The target is a DUF1987 domain-containing protein from a Bacteroidota bacterium.

Target sequence: MELLRIESTKFTPGILLDPHTHVLEFYGFSLPENAIEFYDPVIHWIANYKNKILSMSAFPNIHVIFKFSYFNSSSLRKIIEIFGHFSELYHKGVPITISWQYDSEDLSMAESGKEIGEIAKIPVTLVAYN

Starting antibody Fv, numbered sequentially along each chain: VH: EVQLQESGPSLVKPSQTLSLTCSVTGDSVTSKEWSWIRKFPGNKLEYMGYIDELGRTFYHPSLKSRISITRDTSKNQHYLQLSSVTTEDTATYYCANDDMQYWGEGTLVTVSA VL: DIVLTQSPATLSVTPGDSVSLSCRASQSVWDLLHWYQQKSHESPRLLIKYGHLRQSGIPSRFSGSGSGTDFTLSINSVETEDFGMYFCQQEYSYSFTFGGGTKLEIK

Predicted structure:
Amino acid sequence: MELLRIESTKFTPGILLDPHTHVLEFYGFSLPENAIEFYDPVIHWIANYKNKILSMSAFPNIHVIFKFSYFNSSSLRKIIEIFGHFSELYHKGVPITISWQYDSEDLSMAESGKEIGEIAKIPVTLVAYN
Amino acid sequence: EVQLQESGPSLVKPSQTLSLTCSVTGDSVTSKEWSWIRKFPGNKLEYMGYIDELGRTFYHPSLKSRISITRDTSKNQHYLQLSSVTTEDTATYYCANDDMQYWGEGTLVTVSA
Amino acid sequence: DIVLTQSPATLSVTPGDSVSLSCRASQSVWDLLHWYQQKSHESPRLLIKYGHLRQSGIPSRFSGSGSGTDFTLSINSVETEDFGMYFCQQEYSYSFTFGGGTKLEIK
Repeated sequence: MELLRIESTKFTPGILLDPHTHVLEFYGFSLPENAIEFYDPVIHWIANYKNKILSMSAFPNIHVIFKFSYFNSSSLRKIIEIFGHFSELYHKGVPITISWQYDSEDLSMAESGKEIGEIAKIPVTLVAYN
Repeated sequence: EVQLQESGPSLVKPSQTLSLTCSVTGDSVTSKEWSWIRKFPGNKLEYMGYIDELGRTFYHPSLKSRISITRDTSKNQHYLQLSSVTTEDTATYYCANDDMQYWGEGTLVTVSA
Repeated sequence: DIVLTQSPATLSVTPGDSVSLSCRASQSVWDLLHWYQQKSHESPRLLIKYGHLRQSGIPSRFSGSGSGTDFTLSINSVETEDFGMYFCQQEYSYSFTFGGGTKLEIK
């Protein structure tokens, strides 16, 4: 399967999903006019990636990195759906880690990462920067 | 703590426009998404739509031709307008915040000749 | 629209009974399903978010379980203050929908 790259804009996140290095990155601002239209291709890619990983005889280490500056409620619903796929990998024994990076002055973003991990039932590592 | 309060007329005639105000305290109308919900006689709840942080709106498809949600940032208020009402629009109208944890008290609007 | 079917429509119980309220979605909503209580002349009160997360101030006798299409709200040892309407609500689609409700009433 091919790498997925979406360049960031003022209102939409940058996304880089590399199926060869197993590094999955989400960053920037998430205020798309239509969160379903923006995120569903990404979720489709992740669902296919998840199924491919689960079919392997030995699981790779997967590293997921979130570095949002902001996201709205419609984006949150899609982020929770994405975390649902990562949670399935985690509970099936795939060595997946989720790094939630946040500006040290943005404690609300840190709390968001913690809460999403609780919703999706997967450990999230909170990583402050600055 | 976020508080929401609906206000507006309790009686509207058929074919007129229903206009309601939601006054928000404890948060900014520009920092969140804000929703309108209505409850019909018989306990049926219907989600109507929202206005987002940038002033963009989403409307339930069944209402899209008749609904308008707007805001006034200086008054920290958002508004519902529903045009061409019929008796079937009689309901208790609520405003709520983005995760619907905080709801207004609701205001009953009766559409009657 | 995603249809949420709640059952039973009415549940008559004696205080102290334990009960389960069902919500079934017409398609998977993942964990994006919430439970509300509404007593007469009150606004809806959020009880459980995302299928299982009990909200602050909600008594521990309330619990939620399920994912995908089948969700359950459980009340262990019903108290007199628990009587009223219970609604599920999905936020998987922009066209959020509510179930028809379950009325919990004294036997």

All structures and binding outcomes here come from computational prediction, with nothing measured.

## Trial 1

With Y to S at position L:50, E to T at L:91 and F to P at L:96, computed affinity falls far below the starting design, our first running best. (H: and L: mark the binder's heavy and light chains; unprefixed residues are the target's.)

L:Y50 normally rests against I80 and I119, while L:E91 and L:F96 flank R77, the glutamate forming a salt bridge. The variant has no reliable pose. Losing both rings and the charge plausibly explains that, though their shares can't be separated.

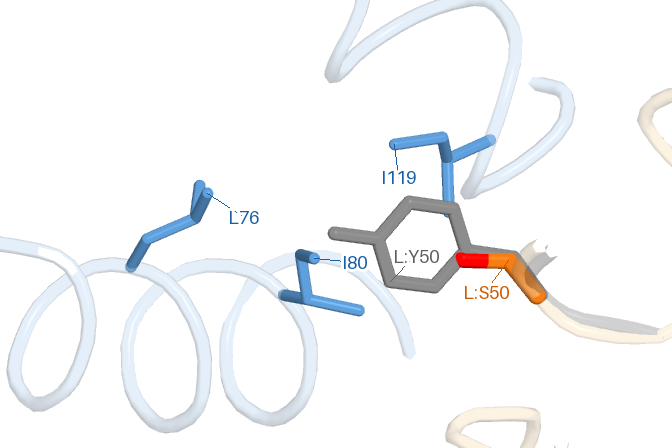
Y to S at L:50, overlaid on the earlier pose near L76, I80 and I119, with the old side chain gray, the new orange and target residues blue. These views use one predicted model apiece and draw its polar contacts as dashes; a bond that most other predictions lack is treated as absent in the text.

## Trial 2

The mutations are E to W at position H:33, Y to R at L:92 and F to Y at L:96, and the predicted binding call is much weaker than the running best.

The original residues touch S73, hydrogen-bond to E81 and lie against R77, respectively. Arginine might look like a natural partner for E81, but this combination gives no trustworthy complex to inspect.

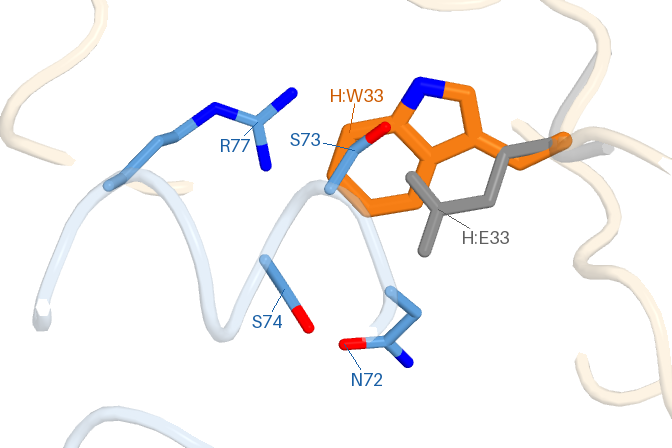
E to W at H:33, overlaid on the earlier pose beside N72, S73, S74 and R77.

## Trial 3

Make S to D at position H:31, and binding is expected to improve. This becomes the running best.

Both side chains, in CDR-H1, only graze Y70, so the contacts don't explain the gain.

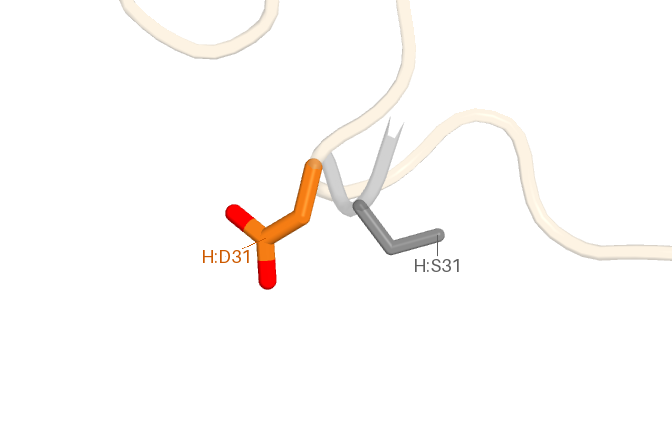
S to D at H:31, with no target residue near enough to draw.

## Trial 4

In a word, the prediction for E to D at position L:91 is neutral, and the running best stays.

The shorter acid gives up the salt bridge to R77 but still leans on it and adds a backbone hydrogen bond. Those changes may roughly cancel.

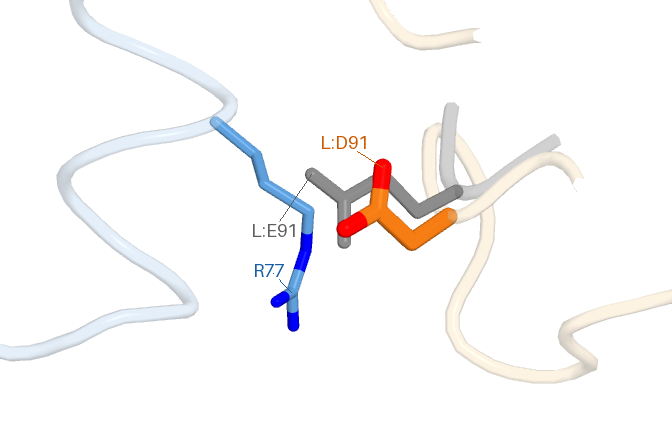
E to D at L:91, next to R77.

## Trial 5

Swap E to L at position H:53 and you get a far weaker predicted binder.

This CDR-H2 glutamate sits against L31 and hydrogen-bonds to Y70. Leucine is similar in size but its side chain can't accept that bond, and no dependable pose emerges. I infer that the polar tip matters.

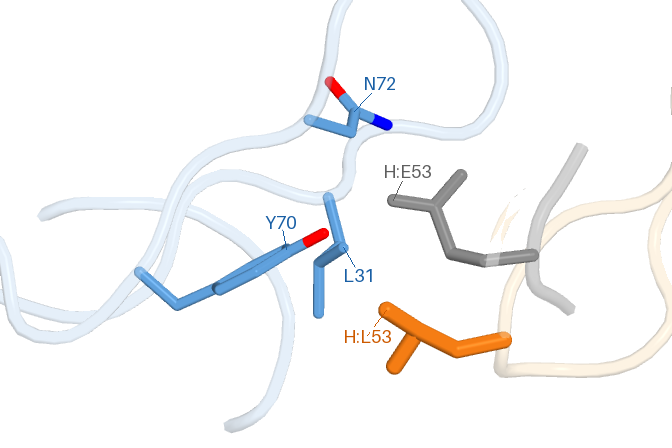
E to L at H:53, with L31, Y70 and N72.

## Trial 6

Following D to N at position H:31, Y to R at L:50 and Y to F at L:94, modelled binding drops sharply.

Beforehand, these residues brush Y70, cover I80 and I119, and touch I36, respectively; afterwards the model can't place the binder confidently. Putting a charge against those isoleucines is my suspect, but it isn't tested alone.

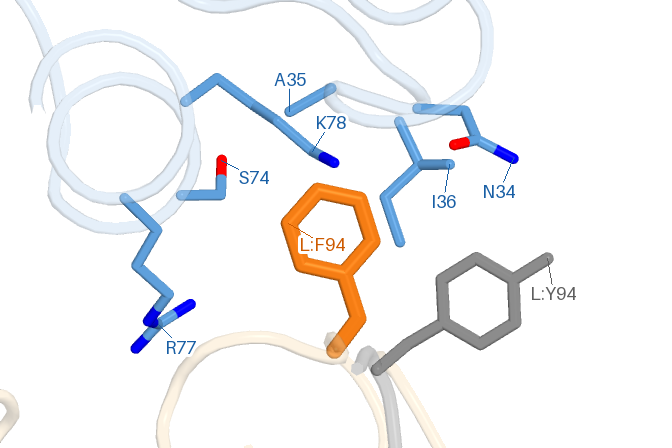
Y to F at L:94, overlaid on the earlier pose among N34, A35, I36, S74, R77 and K78.

## Trial 7

With R to F at position H:56, computed affinity rises, giving a new running best.

Arginine hydrogen-bonds to the backbone of L31 and lies against the target's E33. Phenylalanine keeps only the E33 contact. Elsewhere, H:E33 gains contact with S73 and a salt bridge to R77, and L:Y94 bonds to the S74 backbone, while L:H52 leaves K121. The benefit may come from the binder settling differently, with less positive charge near the basic R77 region.

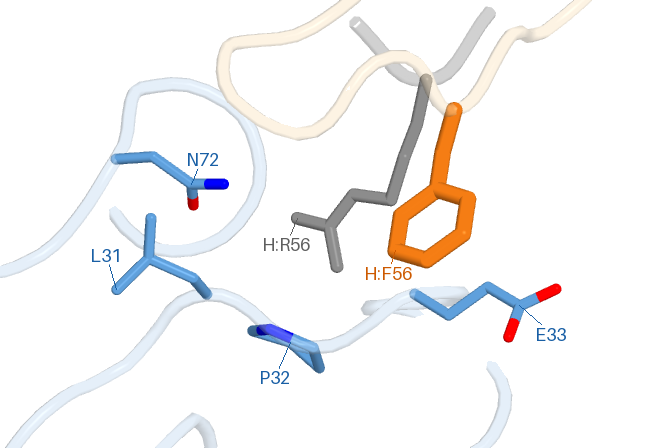
R to F at H:56, beside L31, P32, E33 and N72.

## Trial 8

For S to T at position L:93, the predicted call is much weaker binding.

The serine has no persistent target contact, yet the variant lacks a credible pose. Contacts can't explain this; perhaps the branched side chain distorts CDR-L3.

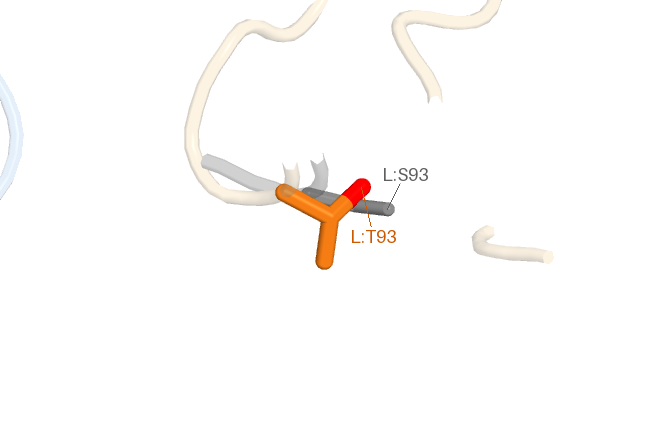
S to T at L:93, with no target residue within drawing range.

## Trial 9

Make E to L at position H:33, E to I at L:91 and Y to N at L:92, and binding is expected to suffer badly.

H:L33 still touches S73 and L:I91 still touches R77, but both salt bridges to R77 disappear. L:N92 only skims K78 and E81, losing tyrosine's hydrogen bond, and L:Y94 pulls away from R77 and K78. Hydrophobic contact seems a poor substitute for these polar partners.

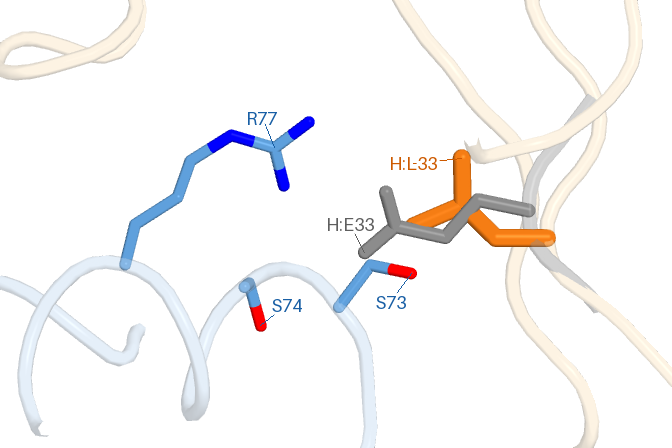
E to L at H:33, near S73, S74 and R77.

## Trial 10

My one-word summary of the prediction for F to Y at position H:58 is worse.

Neither ring holds a steady target contact, and L:H52 actually regains K121, so the contacts leave this loss unexplained.

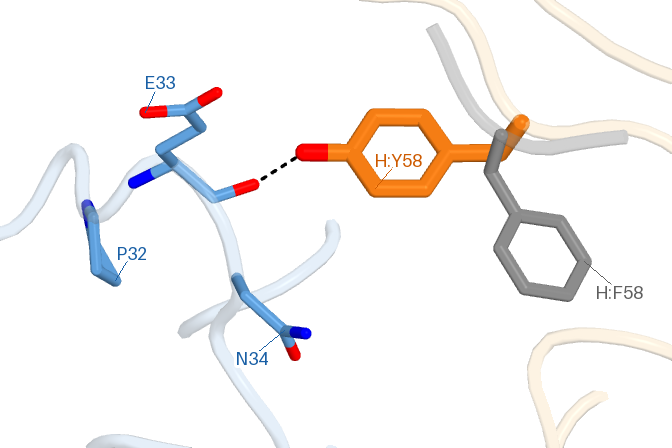
F to Y at H:58, with P32, E33 and N34.

## Trial 11

Swap Y to F at position L:92 and the modelled binder ends up weaker.

The ring still rests on E81, but removing the hydroxyl removes the hydrogen bond to its carboxylate. Since nothing else is mutated, that is good evidence the hydroxyl helps.

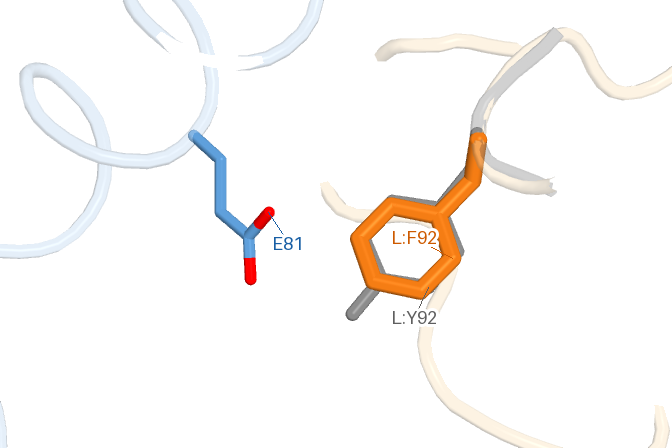
Y to F at L:92, against E81.

## Trial 12

After E to R at position H:33, Y to D at L:94 and F to H at L:96, predicted binding is greatly reduced.

H:R33 puts a positive charge where R77 had an acidic partner, which is probably repulsive. L:D94 merely grazes I36, whereas tyrosine spanned A35, I36, S74, R77 and K78, and L:H96 hardly reaches R77. H:E53 also loses its Y70 bond and H:L54 leaves L31, although L:H52 picks up K121.

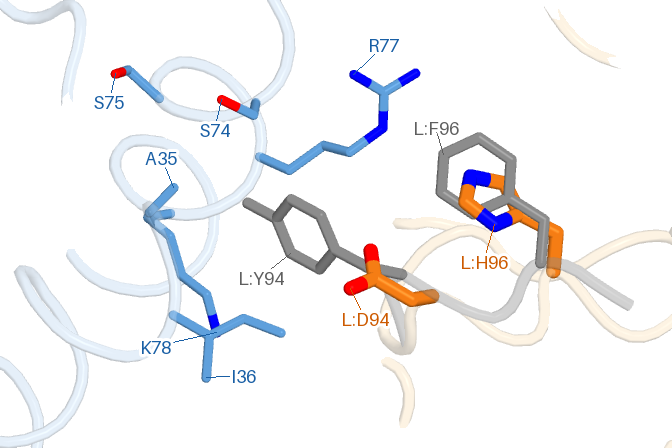
Y to D at L:94 and F to H at L:96, among A35, I36, S74, S75, R77 and K78.

## Trial 13

With Q to V at position L:55, Y to D at L:94 and S to N at L:95, computed affinity improves. All three carry forward into the running best.

This time L:D94 sits against I36 and forms a salt bridge with R77, while L:E91 loses its own. L:K49, in the framework, pairs with E115, and L:H52 returns to K121. Positions L:55 and L:95 make no steady contact before or after, but could act indirectly, so the aspartate can't take sole credit. Compared with trial 12, it shows how much a mutation's fate can depend on its company.

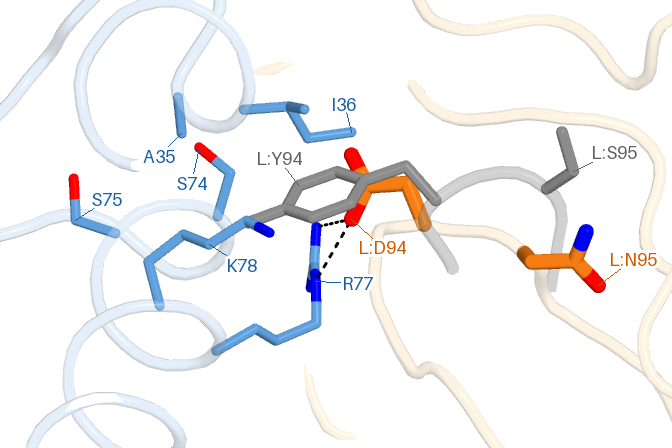
Y to D at L:94 and S to N at L:95, among A35, I36, S74, S75, R77 and K78.

## Trial 14

For E to D at position H:33, L to F at H:54 and S to M at L:93, the predicted call is weaker binding.

H:D33 hydrogen-bonds to S73 but loses the R77 salt bridge, perhaps being too short. H:F54 keeps L31 and trades F11 for Y70, and L:M93 loses serine's faint contact with I36 and K78. L:L32 gains R77, but H:F56 leaves the target's E33 and H:D98 loses its S73 bond. No single cause is isolated.

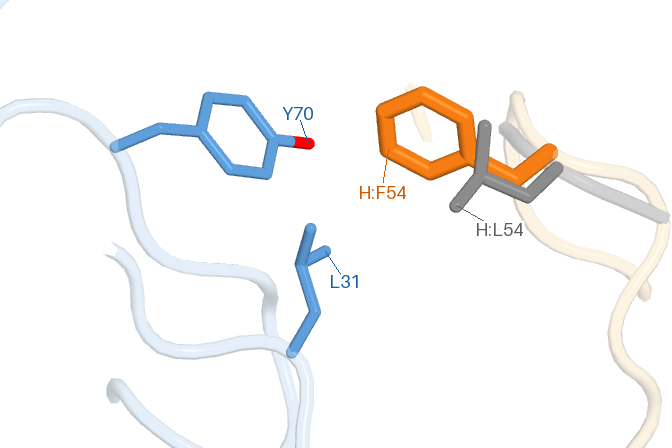
L to F at H:54 near L31 and Y70, with the old binder overlaid on the new pose.

## Trial 15

Make E to D at position L:91 in this newer background, and binding is expected to stay about level. The running best is unchanged.

Here glutamate has no salt bridge to lose. Aspartate keeps the R77 contact and adds a backbone hydrogen bond, and L:L32 also reaches R77, without evident benefit. Either acid seems acceptable.

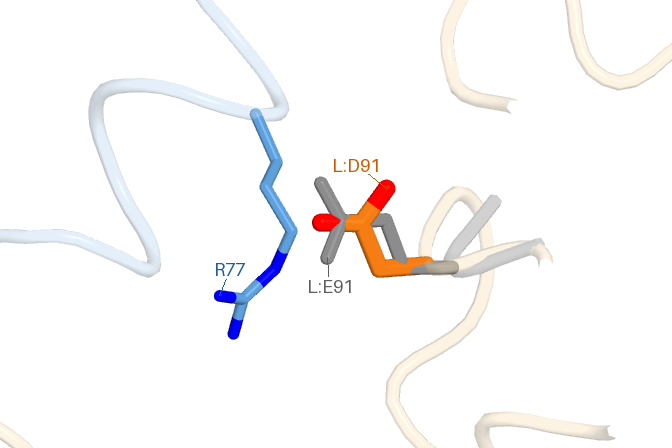
E to D at L:91, beside R77.

## Trial 16

In brief, the prediction for V to I at position L:29 is far worse.

Neither CDR-L1 residue steadily touches the target. H:D98 loses its S73 hydrogen bond, hinting that the extra bulk shifts the binder, but the contacts don't explain so large a drop.

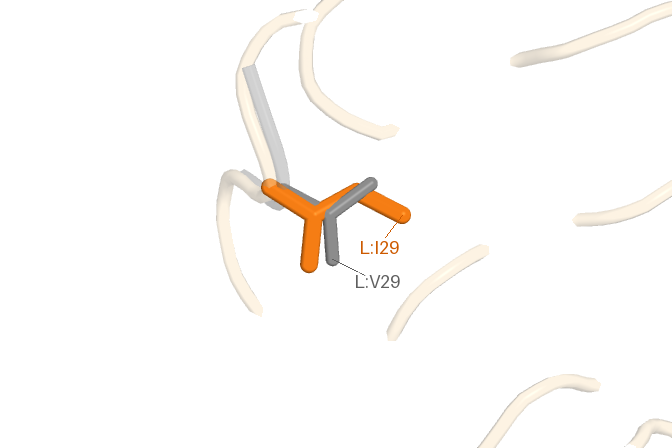
V to I at L:29, with no target residue close enough to show.

## What the target wants

The overall best is the trial 13 design, carrying H:D31, H:F56, L:V55, L:D94 and L:N95. It has a confidently modelled interface and far better predicted binding than the start.

Final sequence: VH: EVQLQESGPSLVKPSQTLSLTCSVTGDSVTDKEWSWIRKFPGNKLEYMGYIDELGFTFYHPSLKSRISITRDTSKNQHYLQLSSVTTEDTATYYCANDDMQYWGEGTLVTVSA VL: DIVLTQSPATLSVTPGDSVSLSCRASQSVWDLLHWYQQKSHESPRLLIKYGHLRVSGIPSRFSGSGSGTDFTLSINSVETEDFGMYFCQQEYSDNFTFGGGTKLEIK

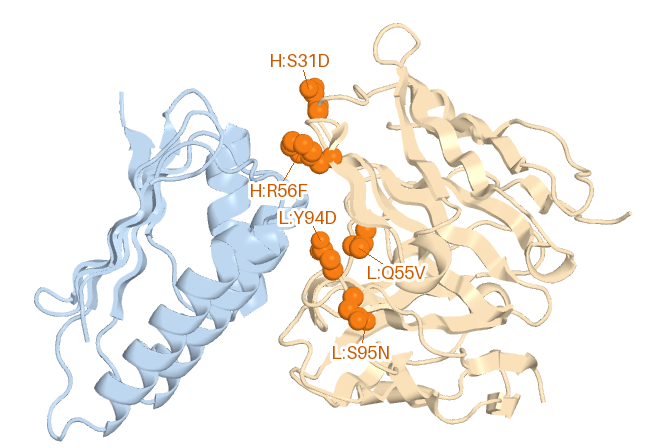
The final complex, with the target pale blue, the binder pale orange and side chains that differ from the start as orange spheres.

The predictions favor surrounding the helical R77 with acids and a ring: H:E33 and L:D94 form salt bridges, while L:F96 and L:E91 (or aspartate) lie alongside. They favor hydrophobic cover for I80 and I119, supplied by L:L32, L:Y50, L:H52 and L:L53, with L:K49 meeting E115 nearby. L:W30 covers E81, G84 and H85. Tyrosine beats phenylalanine at L:92, although the final model shows only its packing against E81.

On the heavy chain, they favor hydrogen-bond acceptors, H:E53 for Y70 and H:D98 for S73, plus aspartate at H:31, whose backbone bonds to Y70 in the final model. Nonpolar H:L54 meets F11 and L31, and H:F56 rests on the target's E33.

The predictions argue against positive charge near R77, stripping away its acidic partners, and removing the polar tips of H:53 or L:92. Be cautious, too, with L:V29, L:S93 and H:F58: they hardly touch the target, yet even conservative mutations there weaken predicted binding.